# Mutating an antibody against a Paenibacillus BC1872 family protein

The target, a BC1872 family protein from an unclassified Paenibacillus (possibly just one domain): MTQTALTREQVLAMEPGQELDALVAQHVMGWHKGDPWGGAYWVDSDKCLRYEILVFKPSLHINIAWGVGEWFAETGIRGRYAKRLKEVILANKGECSTFDMVHASPADRCKAALLAVLDL

The starting antibody Fv, with its heavy and light variable domains: VH: EVQLVESGGGLVQPGGSLRLSCAASGFTIIEHSMHWVRQAPGKGLEWVAVIFAYSGNTAYADSVKGRFTISADTSKNTAYLQMNSLRAEDTAVYYCARHLGFDPLIFGYWGQGTLVTVSS VL: DIQMTQSPSSLSASVGDRVTITCRASQDIKNYLAWYQQKPGKAPKLLIYSASTLQSGVPSRFSGSGSGTDFTLTISSLQPEDFATYYCQQRSTKGSTFGQGTKVEIK

Structure prediction before any mutation:
């Protein structure tokens, strides 16, 4: 199986759903697939359980997407995340107000997070 | 608003059984891990069990393995703790708890507790 | 099993005092530690997770520090609503263990 590097265009074109959710888990959160308790989980680098794979849906659920965004508060790239969120909204709507930023969709927040972490 | 309401506590003899319920509102338990944490009178907190409601996966503290069973009914938005072969040391207030964010073992939400007394 | 030992088991302090509570793990738990506050007759309330991250809505006078085996909860200026019992908690792939608690009383 051949893996290709994600491009900005590929991220912007993604639909909400399992593929986008998995990319957020892997690239933004740094999680891996694991089975410490007999199921399918996202685990961190210390193999500590973080989320069930099939329930982690940041592209569909605002509460999860918000939690992903809060992860950037502890990083040196929270400004990059904010800039990418504005760019994602501009690409979708042609404009971006402060209101648009505050009310950004779960999927747009996921795309912004991916673009920020991957510096795309 | 998230609320957890425990019920089913009471007085039971050693060797007896009791079933506790935790009715949840303000969120859907299928998307979360649900826990029981107990506190013996005048003592500290002891984690007892977890269920991941979507998969049905469970884990238990060594002190209760083989005697207690955690379960969930997602149609009633309720978690349960079936306690069998009860011992005096199981006397405690039993709290239902839900995880916080991306850590299923950190307890952000708690019920008010239900008292279980195991006594001759 | 990972054991968590808190000290002191109790203390008395006045409003405005700086209060320090320590928690020691029996083995390295990195930063996988939380602090809870429990008032009499009430359920515990989460204050701090990941050793130092303040839970939303918790006053900034609360802070946590440490990693590995030694952790500290600090209340920079004790308020009347802060007298309570405080618990540390570790989490692992096998579950969770709490410290035995530290009771903070107002003089």
């Amino acid at each position: 199986m051949t893996q290709t590097a994600l491009t900005r265009e590929q991220v912007l074109a993604m639909e909400p759903g399992q593929e986008l959710d998995a990319l957020v888990a892997q690239h933004v959160m740094g999680w891996h697939k694991g089975d410490p308790w007999g199921g399918a989980y996202w685990v961190d680098s210390d193999k500590c359980l973080r989320y069930e794979i099939l329930v982690f849906k940041p592209s569909l659920h605002i509460n999860i997407a918000w939690g992903v965004g809060e992860w950037f508060a502890e990083t040196g790239i929270r400004g990059r995340y904010a800039k990418r969120l504005k760019e994602v909204i501009l690409a979708n709507k042609g404009e971006c107000s402060t209101f648009d930023m505050v009310h950004a969709s779960p999927a747009d927040r996921c795309k912004a997070a991916l673009l920020a972490v991957l510096d795309l | 608003e998230v609320q957890l309401v425990e019920s089913g506590g009471g007085l039971v003899q050693p060797g007896g059984s009791l079933r506790l319920s935790c009715a949840a509102s303000g969120f859907t338990i299928i998307e979360h891990s649900m826990h029981w944490v107990r506190q013996a009178p005048g003592k500290g907190l002891e984690w007892v069990a977890v269920i991941f409601a979507y998969s049905g996966n469970t884990a238990y503290a060594d002190s209760v393995k083989g005697r207690f069973t955690i379960s969930a009914d997602t149609s009633k938005n309720t978690a349960y703790l079936q306690m069998n072969s009860l011992r005096a040391e199981d006397t405690a207030v039993y709290y239902c708890a839900r995880h916080l964010g991306f850590d299923p073992l950190i307890f952000g939400y708690w019920g008010q507790g239900t008292l279980v007394t195991v006594s001759s | 099993d990972i054991q968590m030992t808190q000290s002191p088991s109790s203390l008395s302090a006045s409003v405005g005092d700086r209060v320090t509570i320590t928690c020691r793990a029996s083995q390295d738990i990195k930063n996988y530690l939380a602090w809870y506050q429990q008032k009499p007759g009430k359920a515990p309330k989460l204050l701090i997770y990941s050793a130092s991250t303040l839970q939303s809505g918790v006053p900034s006078r609360f802070s946590g520090s440490g990693s590995g085996t030694d952790f500290t909860l600090t209340i920079s200026s004790l308020q009347p609503e802060d007298f309570a019992t405080y618990y540390c908690q570790q989490r692992s792939t096998k579950g969770s263990t709490f410290g035995q608690g530290t009771k903070v009383e107002i003089k």

The site combined aromatic, greasy and charged surfaces. It took in the target's W37 loop, a loop running from D44 to L49, strand residues Y41 and R50 to E52, and a helical face around I64 and V68. Heavy-chain loops CDR-H2 and CDR-H3 covered much of it, while the light chain met the loop around C48. Numbering is sequential along each chain and follows no antibody scheme.

All structures and changes in binding were computed predictions, and none was checked by measurement. At each step, a script made one mutation in the best design so far, called the parent.

## Around target C48 and W37

Step 1 was light R91S, in CDR-L3. The arginine had packed against target C48 and hydrogen-bonded to the backbone of target L49. With serine in place, the target was predicted to be engaged less well than by the parent, so the arginine stayed. Serine made no lasting contact, and light T93 also lost target C48, although light K94 picked up target W37. The short side chain probably could not span the distance to the target backbone.

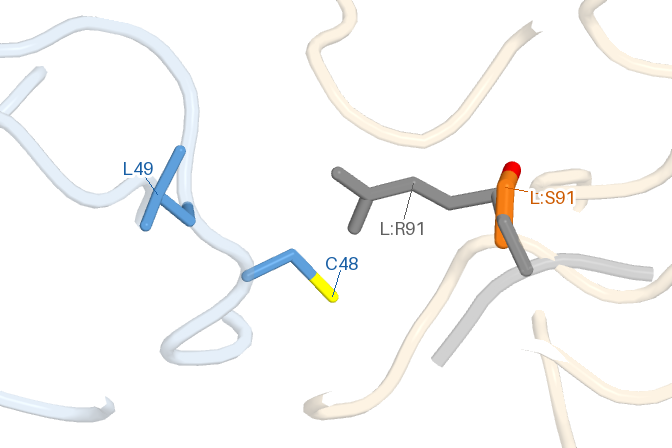
Light R91S beside target C48 and L49, with the old side chain in gray, the new one in orange and target residues in blue. Each close-up shows one of several predicted models, with close polar atoms joined by dashes; only those that persist from model to model count as bonds in the text.

Step 2, heavy A59K, changed a CDR-H2 alanine that rested on target W37. This variant's interface was predicted to bind better, and it became the parent. Lysine packed on the same tryptophan, while heavy F52 lost its contact with target L49. No salt bridge appeared, so the benefit may have come from the lysine's hydrocarbon stem covering more of the ring than a methyl group could.

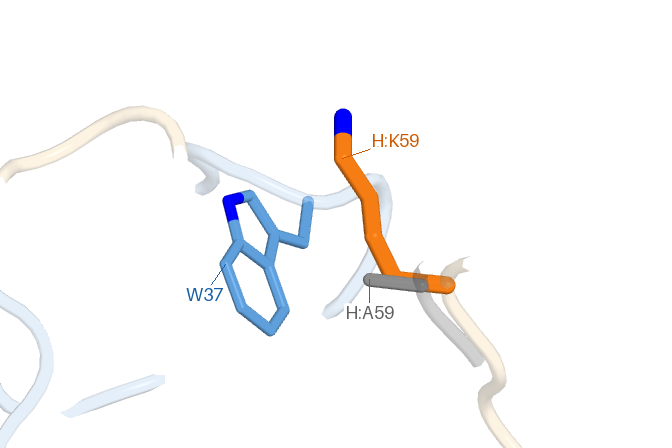
Heavy A59K next to target W37.

Step 3 was heavy E31Q, in CDR-H1, where the glutamate only grazed target Y51, V55, H61 and N63. Carrying glutamine, the modelled complex appeared about as stable as the parent, which was kept. Glutamine brushed the same residues, and heavy F52 regained target L49. The charge apparently mattered little in so loose a contact.

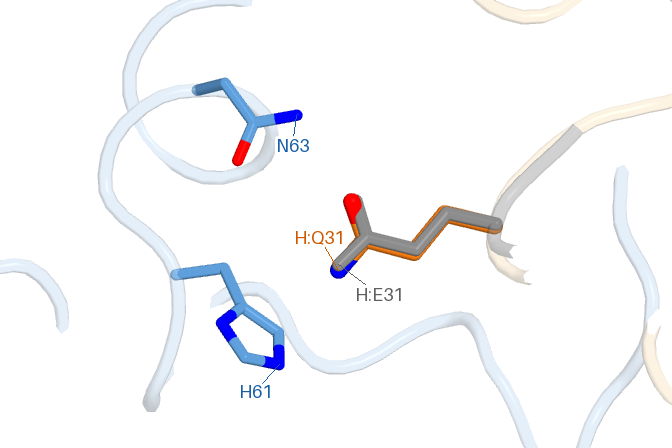
Heavy E31Q with target H61 and N63.

Step 4, heavy L105Y, replaced a CDR-H3 leucine that packed on target W37. Predicted affinity fell sharply relative to the parent, and the mutation was dropped. The variant had no reliable pose from which to read contacts. One possibility is that a long, rigid phenol ring did not fit the space that leucine had filled.

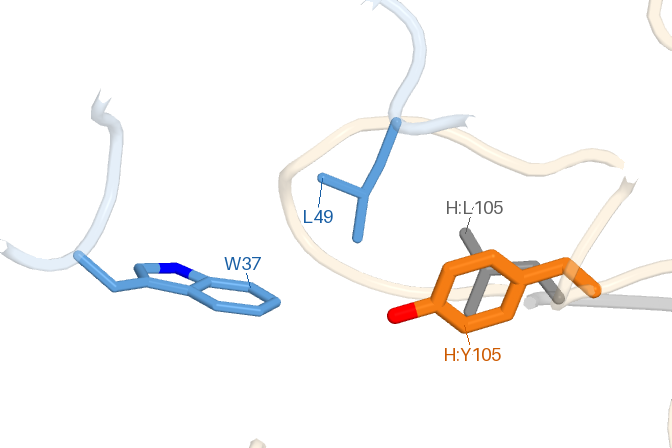
Heavy L105Y near target W37 and L49.

## The target helix and the CDR1 loops

Step 5 was heavy G101L, at a CDR-H3 glycine that had no consistent contact with the target. With leucine in place, the model showed the target engaged better than by the parent, and the mutation was carried forward. Leucine packed on target I64. Heavy F52 again reached target L49, while heavy F102 let go of target F56. The gain likely came from placing a greasy side chain against a hydrophobic helix residue that glycine could not cover.

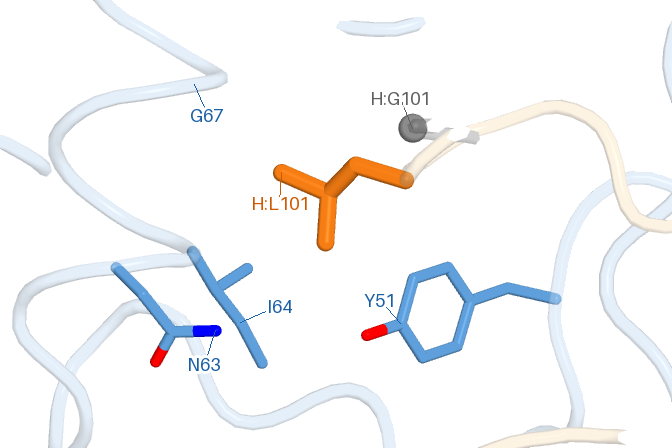
Heavy G101L with target Y51, N63, I64 and G67.

Step 6, heavy I30L, altered a CDR-H1 isoleucine that just skimmed target V55. The variant's interface was expected to bind much as before, so the parent stood. Leucine skimmed the same valine, and moving a branch point so far out on the rim probably changed little that the target could feel.

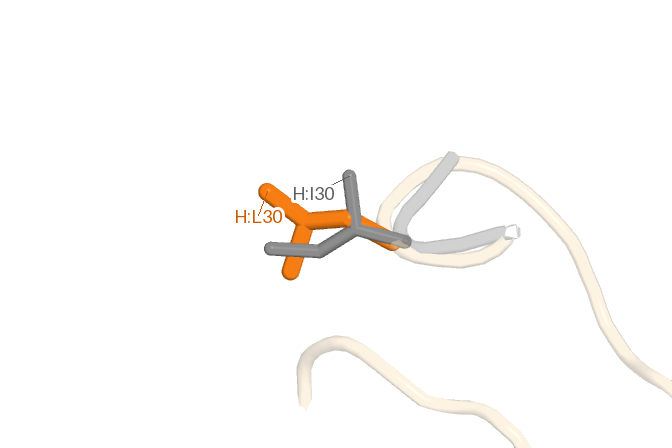
Heavy I30L, with no target residue near enough to draw.

Step 7 was light K30Y, in CDR-L1. The lysine had both packed against target D46 and formed a salt bridge with it. With tyrosine, the computed complex appeared less stable than the parent, and lysine was retained. The ring still packed on the aspartate, but the salt bridge was gone. This suggested that the positive charge was the valuable part of the contact.

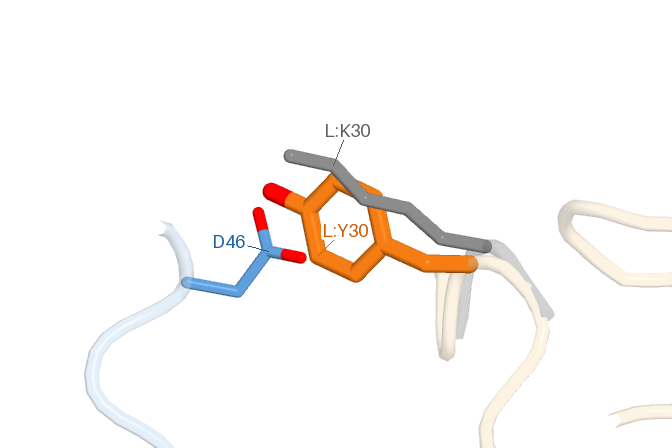
Light K30Y facing target D46.

Step 8 tried heavy E31Q again, now on the parent containing heavy L101. Here the glutamate lightly touched target Y51, V55 and H61. Predicted affinity was roughly maintained, and the parent was unchanged. Glutamine made the same faint contacts, so acid and amide again seemed interchangeable in this setting.

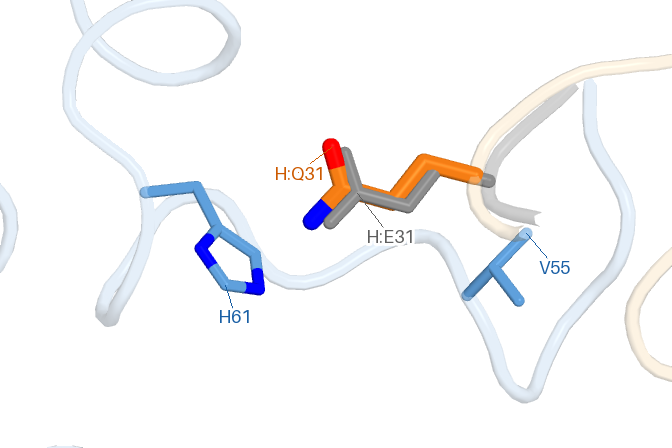
Heavy E31Q with target V55 and H61.

## CDR-H2 and the CDR3 loops

Step 9, heavy K59V, revisited the lysine lying on target W37. With valine, the target was predicted to be engaged about as well as by the parent, and lysine stayed. Valine also packed on the tryptophan. Read alongside step 2, this suggested that the position benefited from more hydrocarbon than alanine offered and did not need a charge.

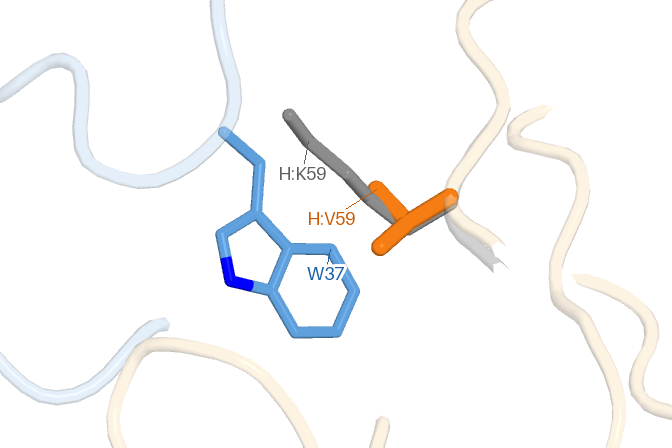
Heavy K59V against target W37.

Step 10 was heavy S55H, at a CDR-H2 serine that hydrogen-bonded to target E52. For this variant, the interface was predicted to bind far worse, and the mutation was discarded. The model could not settle on a trustworthy pose. Histidine can donate a hydrogen bond too, but its ring may have been unable to do so from where the small hydroxyl had sat.

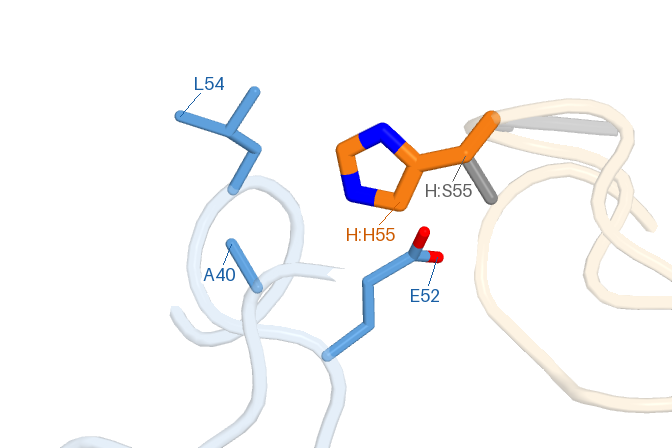
Heavy S55H laid onto the parent's pose, with target A40, E52 and L54.

Step 11, light S92K, changed a CDR-L3 serine in only glancing contact with target C48. Carrying lysine, the modelled complex appeared about as stable as the parent, so it was not taken forward. Lysine was just as loosely engaged, and light T93 lost its packing on target K47 and C48. The added charge formed no salt bridge, despite the acidic residues in this target loop.

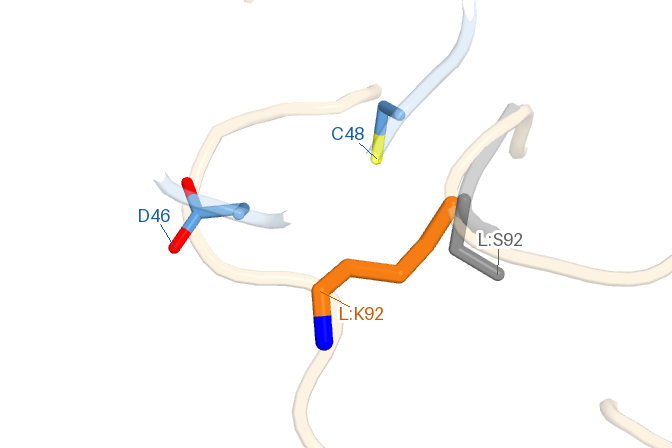
Light S92K near target D46 and C48.

Step 12 was heavy H99D, at a CDR-H3 histidine with no persistent target contact. Predicted affinity increased over the parent, and this variant took its place. Aspartate made no steady contact either, but heavy E31 gained a hydrogen bond to target H61. The effect may have been indirect, through loop shape or overall charge, though the contacts did not reveal how.

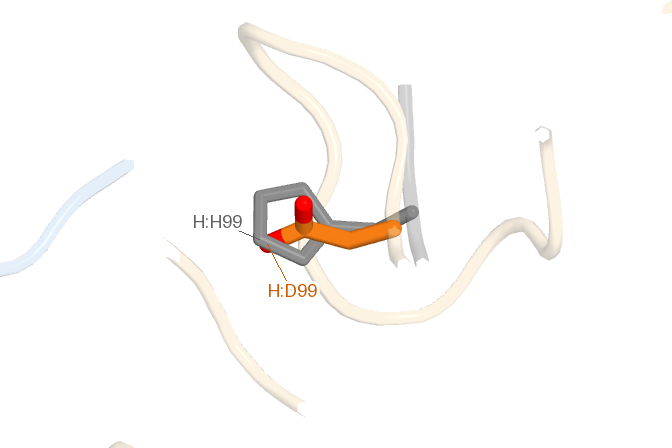
Heavy H99D, with no target residue close enough to be shown.

## Target E52 and the loop from D44 to C48

Step 13, heavy S55K, returned to the serine hydrogen-bonded to target E52. With lysine there, the target was predicted to be engaged less well than by the parent, which kept its serine. Lysine only brushed target E52 and L54. Opposite charges did not produce a salt bridge, probably because the long side chain carried its amine beyond the spot the hydroxyl had occupied.

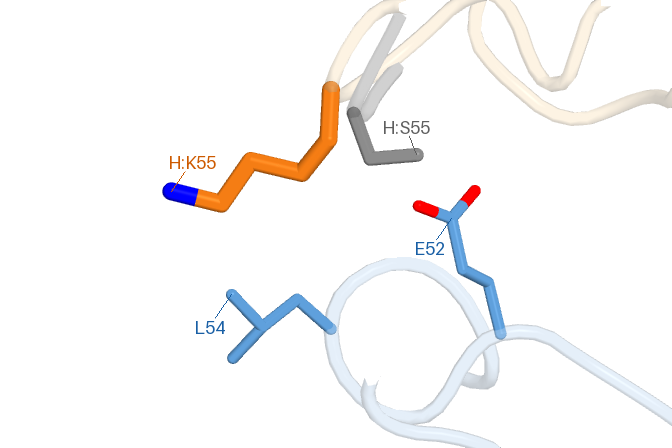
Heavy S55K beside target E52 and L54.

Step 14 was heavy F52E. This CDR-H2 phenylalanine had packed against target W37, Y41 and E52. The variant's interface was computed to bind much worse, and the mutation was left behind. No dependable pose emerged. The swap presumably removed aromatic packing while also putting a negative charge beside the target's own glutamate.

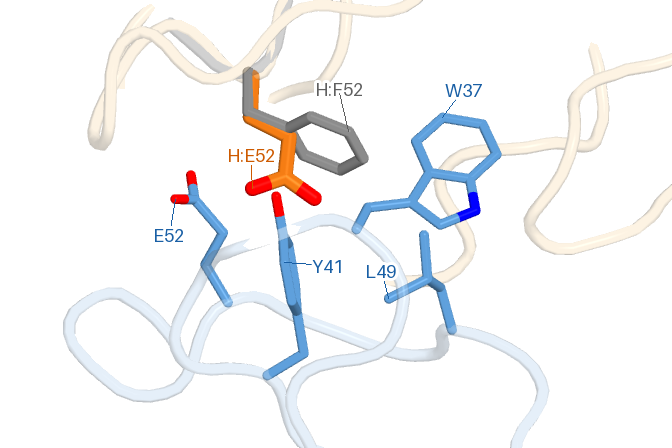
Heavy F52E laid onto the parent's pose, among target W37, Y41, L49 and E52.

Step 15, light T93Y, replaced a CDR-L3 threonine that lay against target K47 and C48. Carrying tyrosine, the predicted complex appeared about as stable as the parent, and threonine stayed. Tyrosine held on to target C48 but not K47, while light R91 gained packing on C48. These small shifts may have offset each other.

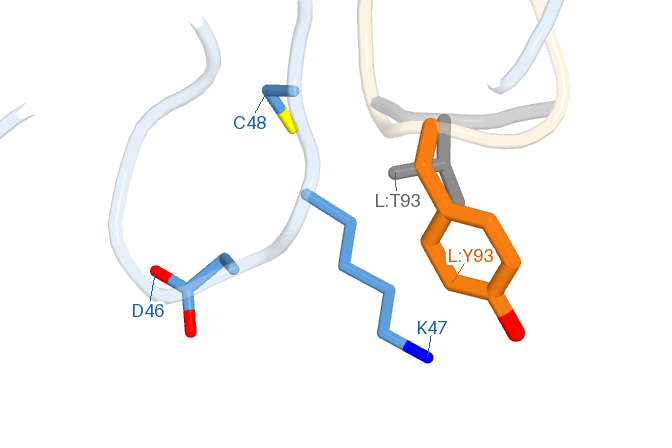
Light T93Y with target D46, K47 and C48.

Step 16 was heavy S55G, which removed the side chain that hydrogen-bonded to target E52. Predicted affinity dropped steeply against the parent, so serine was kept. The binder shifted its pose, leaving glycine in faint contact with target K47 and pulling heavy L101 off target I64. Since histidine, lysine and glycine all fared worse, crowding alone could not explain this position. A precisely placed hydroxyl was the likelier requirement, perhaps helping to hold the whole binder in register.

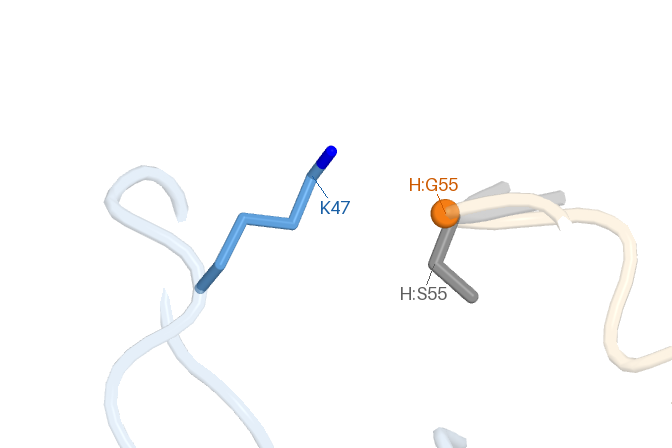
Heavy S55G near target K47, with the parent binder laid onto the new pose.

Step 17 was light Y32L, in CDR-L1. The tyrosine had hydrogen-bonded to target D44 and D46 and packed against both, as well as target C48. With leucine in place, the modelled binder engaged the target less well than the parent did, and the mutation was not kept. Leucine retained only the C48 contact. Heavy F102 regained target F56, but light R91 sat close to the like charge of target R50. Losing the hydrogen bonds to the aspartates was the likeliest cost, possibly compounded by that repulsion.

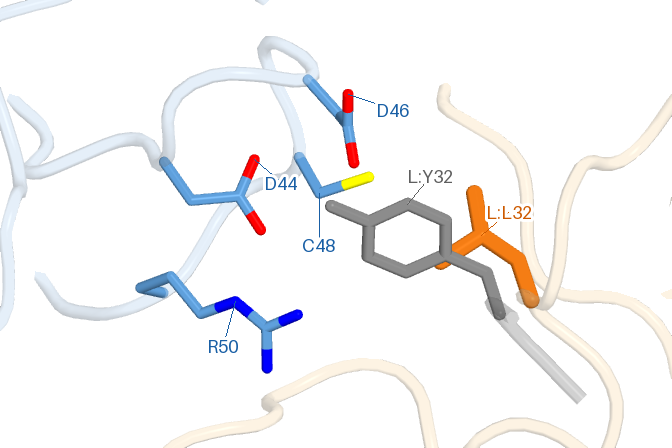
Light Y32L with target D44, D46, C48 and R50.

## The whole interface

The best design overall came from step 12 and combined heavy A59K, G101L and H99D. It was predicted to bind far better than the starting antibody, and its interface was modelled with confidence.

Its sequence: VH: EVQLVESGGGLVQPGGSLRLSCAASGFTIIEHSMHWVRQAPGKGLEWVAVIFAYSGNTKYADSVKGRFTISADTSKNTAYLQMNSLRAEDTAVYYCARDLLFDPLIFGYWGQGTLVTVSS VL: DIQMTQSPSSLSASVGDRVTITCRASQDIKNYLAWYQQKPGKAPKLLIYSASTLQSGVPSRFSGSGSGTDFTLTISSLQPEDFATYYCQQRSTKGSTFGQGTKVEIK

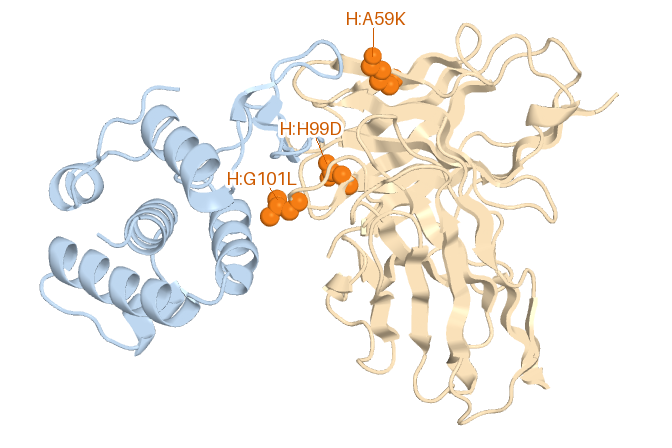
The final complex, with the target in pale blue, the binder in pale orange and side chains that differ from the start as orange spheres.

## What this target wants from a binder

The predictions favored hydrophobic side chains on the target's helical face. In the best design, heavy L101 packed on target Y51 and I64, beside heavy F102, which nestled among target M29, W31, Y51, I64, G67, V68 and W71. Heavy P104 lay on target L49 and R50, and heavy D103 formed a salt bridge with R50. Positions 102 to 104 were never mutated, so their importance rested on contacts alone. Nearby, aspartate was preferred to histidine at heavy 99, for reasons that remained unclear.

Around target W37, the models favored well-fitted nonpolar surface: phenylalanine at heavy 52, leucine at heavy 105, and lysine or valine over alanine at heavy 59. The polar contacts looked just as particular. They called for serine at heavy 55 for target E52, lysine at light 30 for target D46, tyrosine at light 32 for target D44 and D46, and arginine at light 91 to reach the backbone of target L49.

The changes to avoid, by these predictions, were an acid at heavy 52, a bulky tyrosine at heavy 105, and replacements that gave up those hydrogen bonds or the salt bridge to target D46, above all at heavy 55. Heavy 30 and 31 and light 92 and 93 tolerated the substitutions tried but gained nothing from them.